# Side chains at the interface of a minibinder and a lipocalin

The starting design was a 66-residue minibinder modelled against a lipocalin family protein from Winogradskyella. All structures and outcomes described here were computed, and none came from an experiment.

Target sequence: MKTNKLLAILCLSLFLFNFTCSDDDNDDDQTTANEENIIGTWQFQSSTTNGVIDTDNDPCLSQLTITFSATKVTTNDVYGENCEMMETYVNGYSINGNILTVIDEGEAYDSEILTLNDTSFTIEDFDEGDVYTETYIRL

Starting binder: NLKEKAKHALYEEGPAEVLELSKDKKSITIRYKNGKIEKLENVELIPRRIPPQKKYVFIVRKLPQQ

Predicted structure:
């Protein structure tokens, strides 16, 4: 009857307004932009663990590339004593806003896209309390 | 430390499951997808996270006998 009912109605309106009337519907716009910008071939540049540049990487890692088509991501991994071995992985992927999801053997692996433009591609993920990033350059 | 998370290895015939890892990490037993098992001695294990699946692997290298 008094201020309690008015406050409840006002709070409900604010929830509905915030939920249904978002100026920031950037997930669809950002999804389209990321889907367009991610296409192409990217070469591994660097990675971090908890903000610290990883320095114990295999020297062949600089030859790793990832290639996005409209539907698939292809990883060409390089290893061996003289970087003479190659393993190729092909996976489905999807983008929702700034979330990149890759499906491998029926399991989903999510990363956040931190940077994706004409030249640079950086993703971040979390695993057991650690924060990992990977940065690639466009070929 | 990426070493403690690895369940797979890369060696001569491609990806393999780690079956057993010695305490000093100088030997490893792996099983390839075709079921072939190798026990590898005198190795170096280099940890790597492989995009896009974010899997942790050991890159296996045989050390020289010297």
């Amino acid at each position: 009857m008094k201020t309690n009912k008015l406050l409840a109605i006002l709070c409900l309106s604010l929830f509905l307004f915030n939920f249904t009337c978002s100026d920031d519907d950037n997930d669809d716009d950002q999804t389209t932009a990321n889907e367009e910008n991610i296409i192409g071939t990217w070469q591994f540049q660097s990675s971090t663990t908890n903000g610290v540049i990883d320095t114990d990487n295999d020297p062949c890692l600089s030859q790793l590339t990832i290639t996005f088509s409209a539907t698939k991501v292809t990883t060409n991994d390089v290893y061996g004593e003289n970087c003479e071995m190659m393993e190729t992985y092909v996976n489905g992927y999807s983008i929702n806003g700034n979330i990149l999801t890759v499906i491998d053997e029926g399991e989903a692996y999510d990363s956040e896209i931190l940077t994706l433009n004409d030249t640079s591609f950086t993703i971040e993920d979390f695993d057991e309390g650690d924060v990992y990033t990977e940065t690639y350059i466009r070929l | 430390n990426l070493k403690e998370k690895a369940k797979h290895a890369l060696y001569e015939e491609g990806p393999a499951e780690v079956l057993e890892l010695s305490k000093d990490k100088k030997s490893i037993t792996i099983r390839y997808k075709n079921g072939k098992i190798e026990k590898l001695e005198n190795v170096e294990l280099i940890p790597r996270r492989i995009p896009p699946q974010k899997k942790y692997v050991f890159i296996v290298r045989k050390l020289p006998q010297q």

The binder sat against a strongly acidic surface. Its fifth and sixth strands presented R48, R49, K55 and R61 to target aspartates, while P51 and P52, in the loop between those strands, rested on target L64, V73 and V102. Nearer the binder's N-terminus, L10 and P15 met target Y79 and Y89, respectively, and K5 paired with target D127 and D130.

## 1. R61E

Binder R61 formed a salt bridge with target D58 and a hydrogen bond to the backbone of target G80. Reversing its charge lowered the predicted affinity. The candidate could not be placed reliably, but repulsion between glutamate and this acidic patch was a plausible cause.

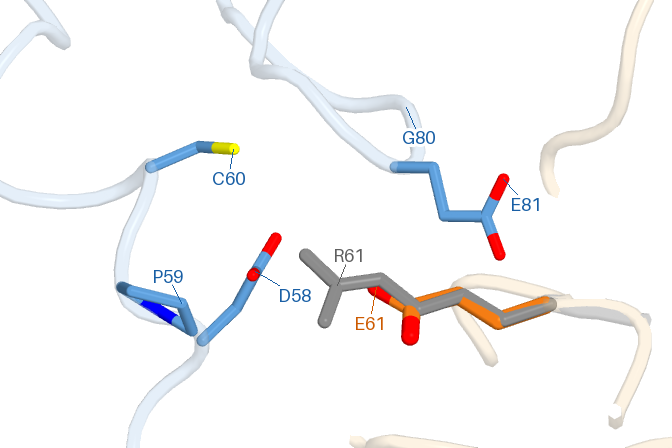
R61E laid onto the earlier pose, with the old side chain gray, the new one orange, and target D58, P59, C60, G80 and E81 blue. These views use one predicted model apiece and draw its polar contacts as dashes; the text follows the consensus of the predictions, so the two can differ.

## 2. E12Q

E12, in a binder loop, only grazed target M85. With glutamine, predicted binding was essentially unchanged, and the substitution was not kept. Q12 grazed the same residue, suggesting that the charge here mattered little.

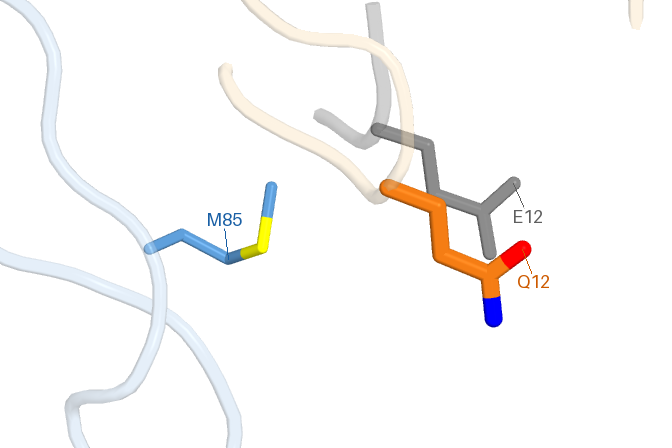
E12Q beside target M85.

## 3. L10V

L10, on the binder's first strand, lay against target Y79. By the model's reckoning, the valine candidate was weaker than the working design. V10 still reached Y79, but binder Y11 lost its backbone hydrogen bond to that tyrosine, and binder K5 its salt bridge to target D127. The shorter, beta-branched side chain may have shifted the strand.

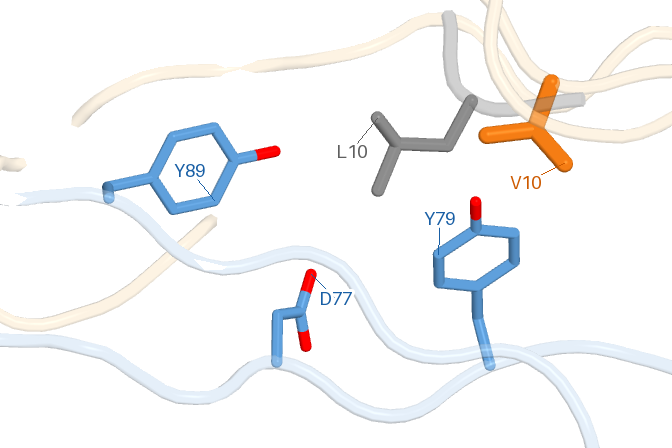
L10V with target D77, Y79 and Y89.

## 4. R61N

Neutral asparagine replaced the binder arginine that engaged target D58 and G80. The candidate was predicted to hold on more loosely than the working design. Again no dependable pose emerged. Avoiding a negative charge was apparently insufficient, so arginine's positive charge, its reach or both probably mattered.

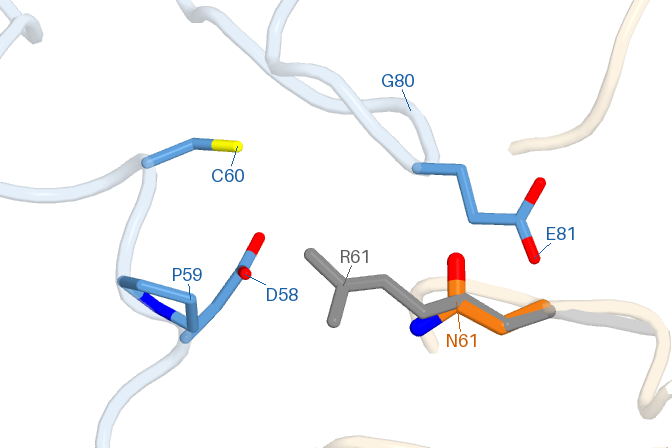
R61N laid onto the earlier pose, near target D58, G80 and E81.

## 5. I59V

I59, on the binder's sixth strand, also leaned on target Y79. With valine, the modelled binder appeared to bind less tightly. V59 left Y79 and merely brushed target D58, while the bond from binder Y11 to Y79 disappeared. Trimming the side chain may have loosened the packing around that ring.

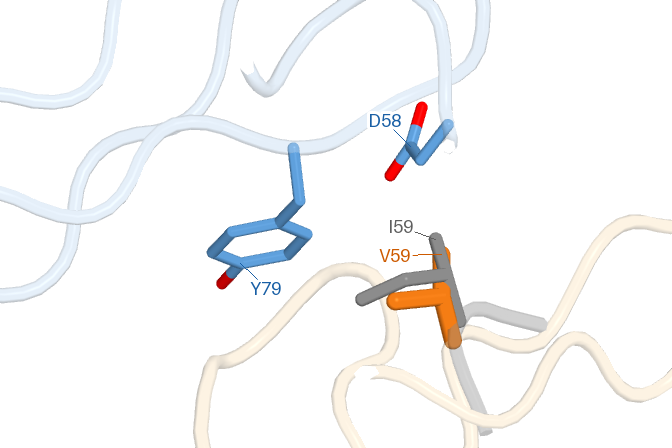
I59V with target D58 and Y79.

## 6. R48P

Binder R48 formed salt bridges with target D58 and D77, lay against L61 and hydrogen-bonded to the backbone of V78. Proline lowered the predicted affinity sharply, leaving no trustworthy pose. It cannot supply arginine's charge or reach, and it lacks the backbone NH used in strand pairing, so both interface and fold may have suffered.

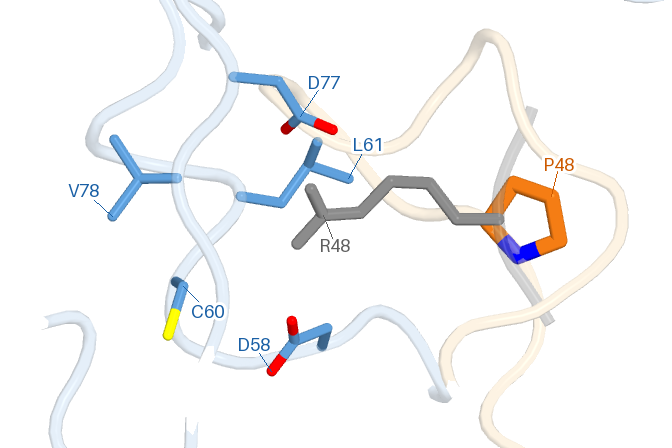
R48P laid onto the earlier pose, near target D58, L61, D77 and V78.

## 7. P15L

P15, on the binder's second strand, rested on target E87 and Y89. For the leucine candidate, predicted binding improved, and it became the working design.

L15 kept both partners, and binder L10 now reached target E87 too. Leucine may have suited the strand better while offering a more adaptable nonpolar surface to the tyrosine. The gain came despite lost contacts, including that of binder I59 with target Y79, which was evidently dispensable in this setting.

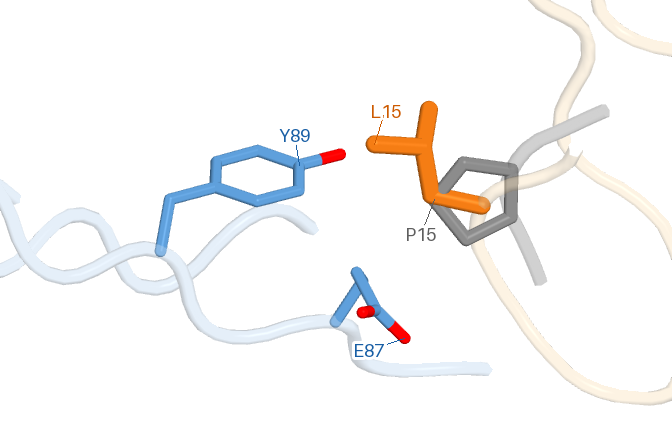
P15L with target E87 and Y89.

## 8. Q53K

In the working design, binder loop residue Q53 hydrogen-bonded to target T75 and N91. The model rated the lysine candidate about as good a binder. In a different pose, K53 lay against target Y109 and formed a salt bridge with D125, perhaps only offsetting what was given up. Glutamine stayed.

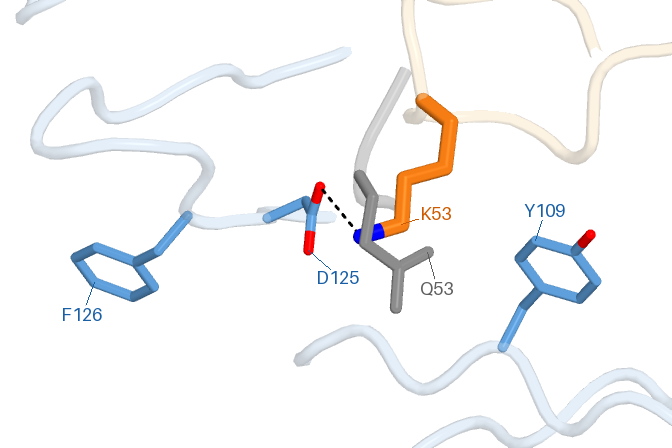
Q53K near target Y109, D125 and F126, with the old binder laid onto the new pose.

## 9. L10M

Binder L10 now touched both Y79 and E87 of the target. After the change to methionine, the computed hold was looser than the working design's. M10 kept only Y79, and binder K55 lost a salt bridge to target E105. A flexible, unbranched chain probably filled this spot less well than leucine.

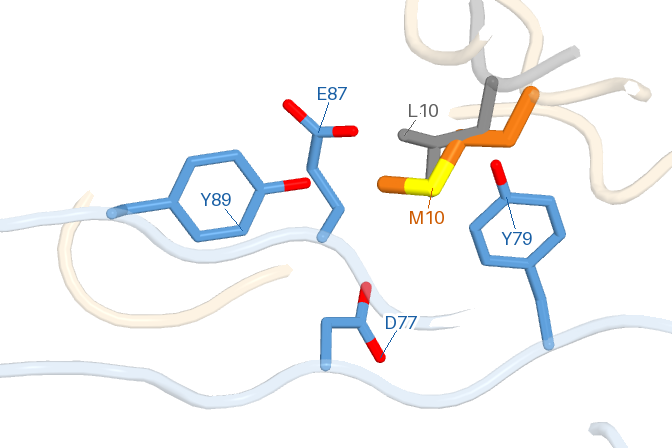
L10M with target D77, Y79, E87 and Y89.

## 10. Q53T

Threonine shortened the binder side chain that bonded to target T75 and N91. In the model, this candidate appeared to bind about as tightly, and it was not carried forward. T53 settled against target D104 and Y109 instead, suggesting that this position could trade partners at little cost.

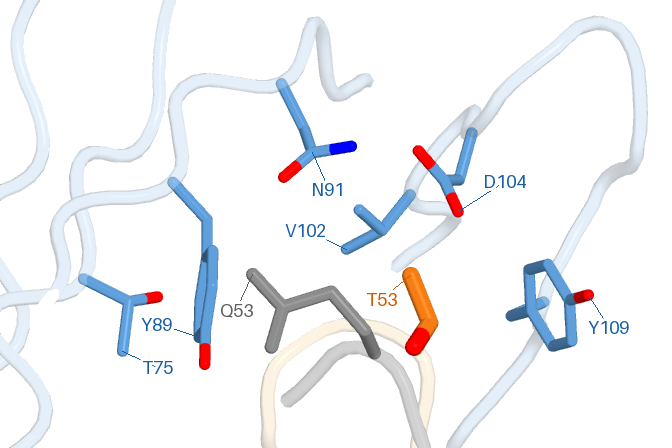
Q53T among target T75, N91, D104 and Y109.

## 11. E12G

Binder E12 still made only glancing contact with target M85. Removing its side chain raised the predicted affinity greatly, and P15L/E12G became the working design.

G12 took over from binder Y11 in making a backbone hydrogen bond to target Y79. Farther away, binder I46 gained contact with target N57 and D58, and the backbone of binder P51 bonded to target T75. Since glutamine had removed the same charge without benefit, the likelier explanation was glycine's small size and backbone freedom, which may have let the loop seat better.

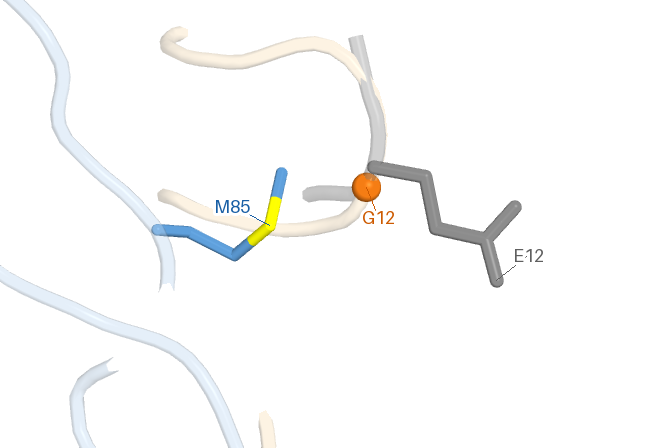
E12G beside target M85.

## 12. K55M

Binder K55 formed salt bridges with target D104 and E105. For the methionine candidate, predicted binding deteriorated. M55 lay against target Y89 instead, and binder P51 lost its contacts with target L64 and T75. Methionine resembles lysine in length but is uncharged, and its packing probably could not repay the lost ion pairs.

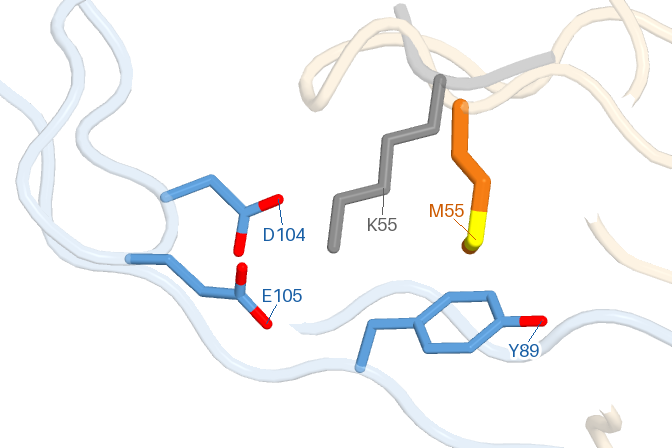
K55M with target Y89, D104 and E105.

## 13. E13N

Binder loop residue E13 only skimmed target Y79 and E87. By the model's reckoning, the asparagine candidate was far weaker than the working design. N13 remained just as peripheral, while contacts elsewhere were both gained and lost, the losses including the bond from binder P51 to target T75. These changes did not explain so large a drop.

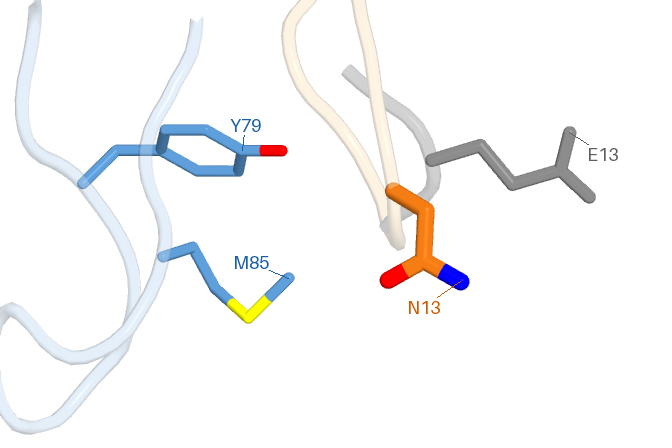
E13N near target Y79 and M85.

## 14. L10Y

Tyrosine replaced the binder leucine lying against target Y79 and E87. The candidate was predicted to hold on much more loosely than the working design.

Y10 gained hydrogen bonds to target D77 and Y89, but binder G12 lost its bond to target Y79, and binder L15 came away from Y89. The bulky ring seemed to make its contacts at its neighbours' expense. Together with valine and methionine, it pointed to a site fitted to leucine's size and shape.

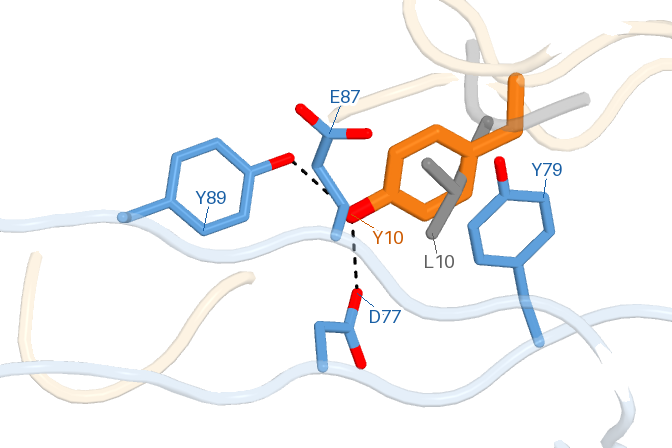
L10Y with target D77, Y79, E87 and Y89.

## 15. R49L

Binder R49 paired with target D125 and lay along Y132. With leucine, the modelled binder appeared to bind far less tightly. L49 touched target E134 instead, and binder Y56 lost its hydrogen bond to target D127. Arginine probably suited this spot because it could serve a carboxylate and an aromatic ring at once.

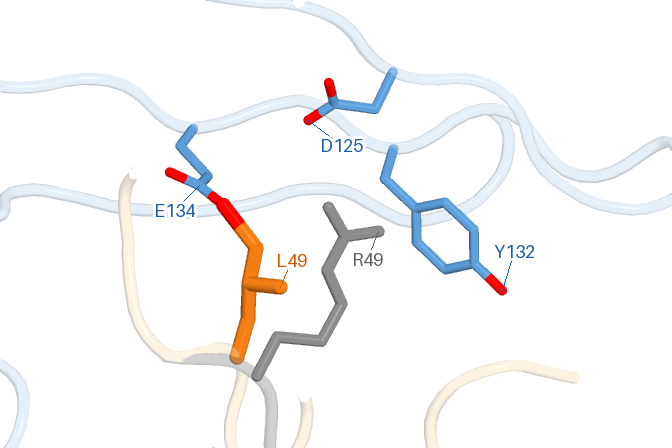
R49L with target D125, Y132 and E134.

## 16. L2E

In the working design, binder L2 had only slight contact with target Y132. Glutamate lowered the predicted affinity. E2 sat close to the acidic target residues D127 and E128, and binder K5 lost its salt bridge to D127, consistent with repulsion disturbing the N-terminus.

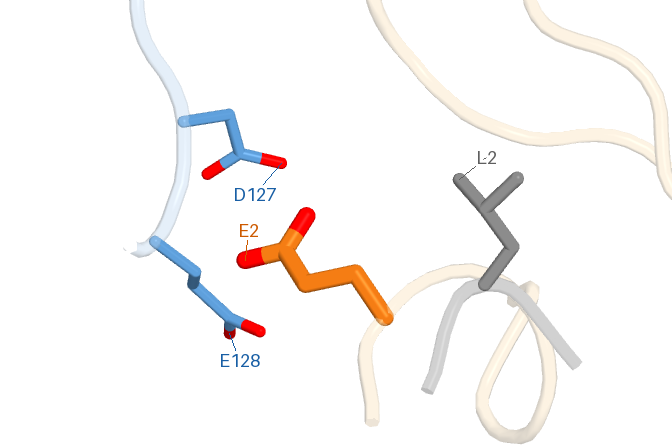
L2E near target D127 and E128, with the old binder laid onto the new pose.

## What the target wants from a binder

The best design was P15L/E12G, which had a confidently modelled interface and was predicted to bind far better than the start.

Final binder: NLKEKAKHALYGEGLAEVLELSKDKKSITIRYKNGKIEKLENVELIPRRIPPQKKYVFIVRKLPQQ

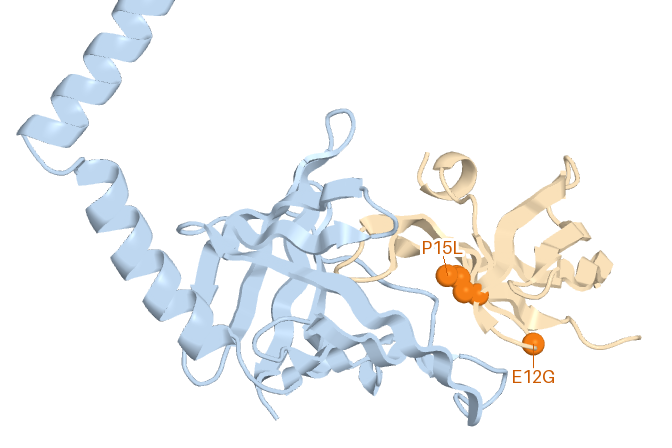
The final complex, with the target pale blue, the binder pale orange and the P15L/E12G substitutions as orange spheres.

The predictions favored long, positive side chains facing the target's acids: binder R48 at target D58 and D77, R49 at D125, K55 at D104 and E105, and R61 at D58 or, in the final pose, E81. Around target Y79, E87 and Y89, they favored leucine at binder positions 10 and 15 and glycine at 12, whose backbone bonded to Y79. Isoleucine was preferred to valine at binder position 59, and glutamate to asparagine at 13, the latter for unclear reasons. Position 53 tolerated glutamine, lysine or threonine.

The predictions argued against removing those positive charges, placing acids at binder positions 2 or 61, putting proline at 48, or reshaping L10, even when the replacement made new contacts of its own.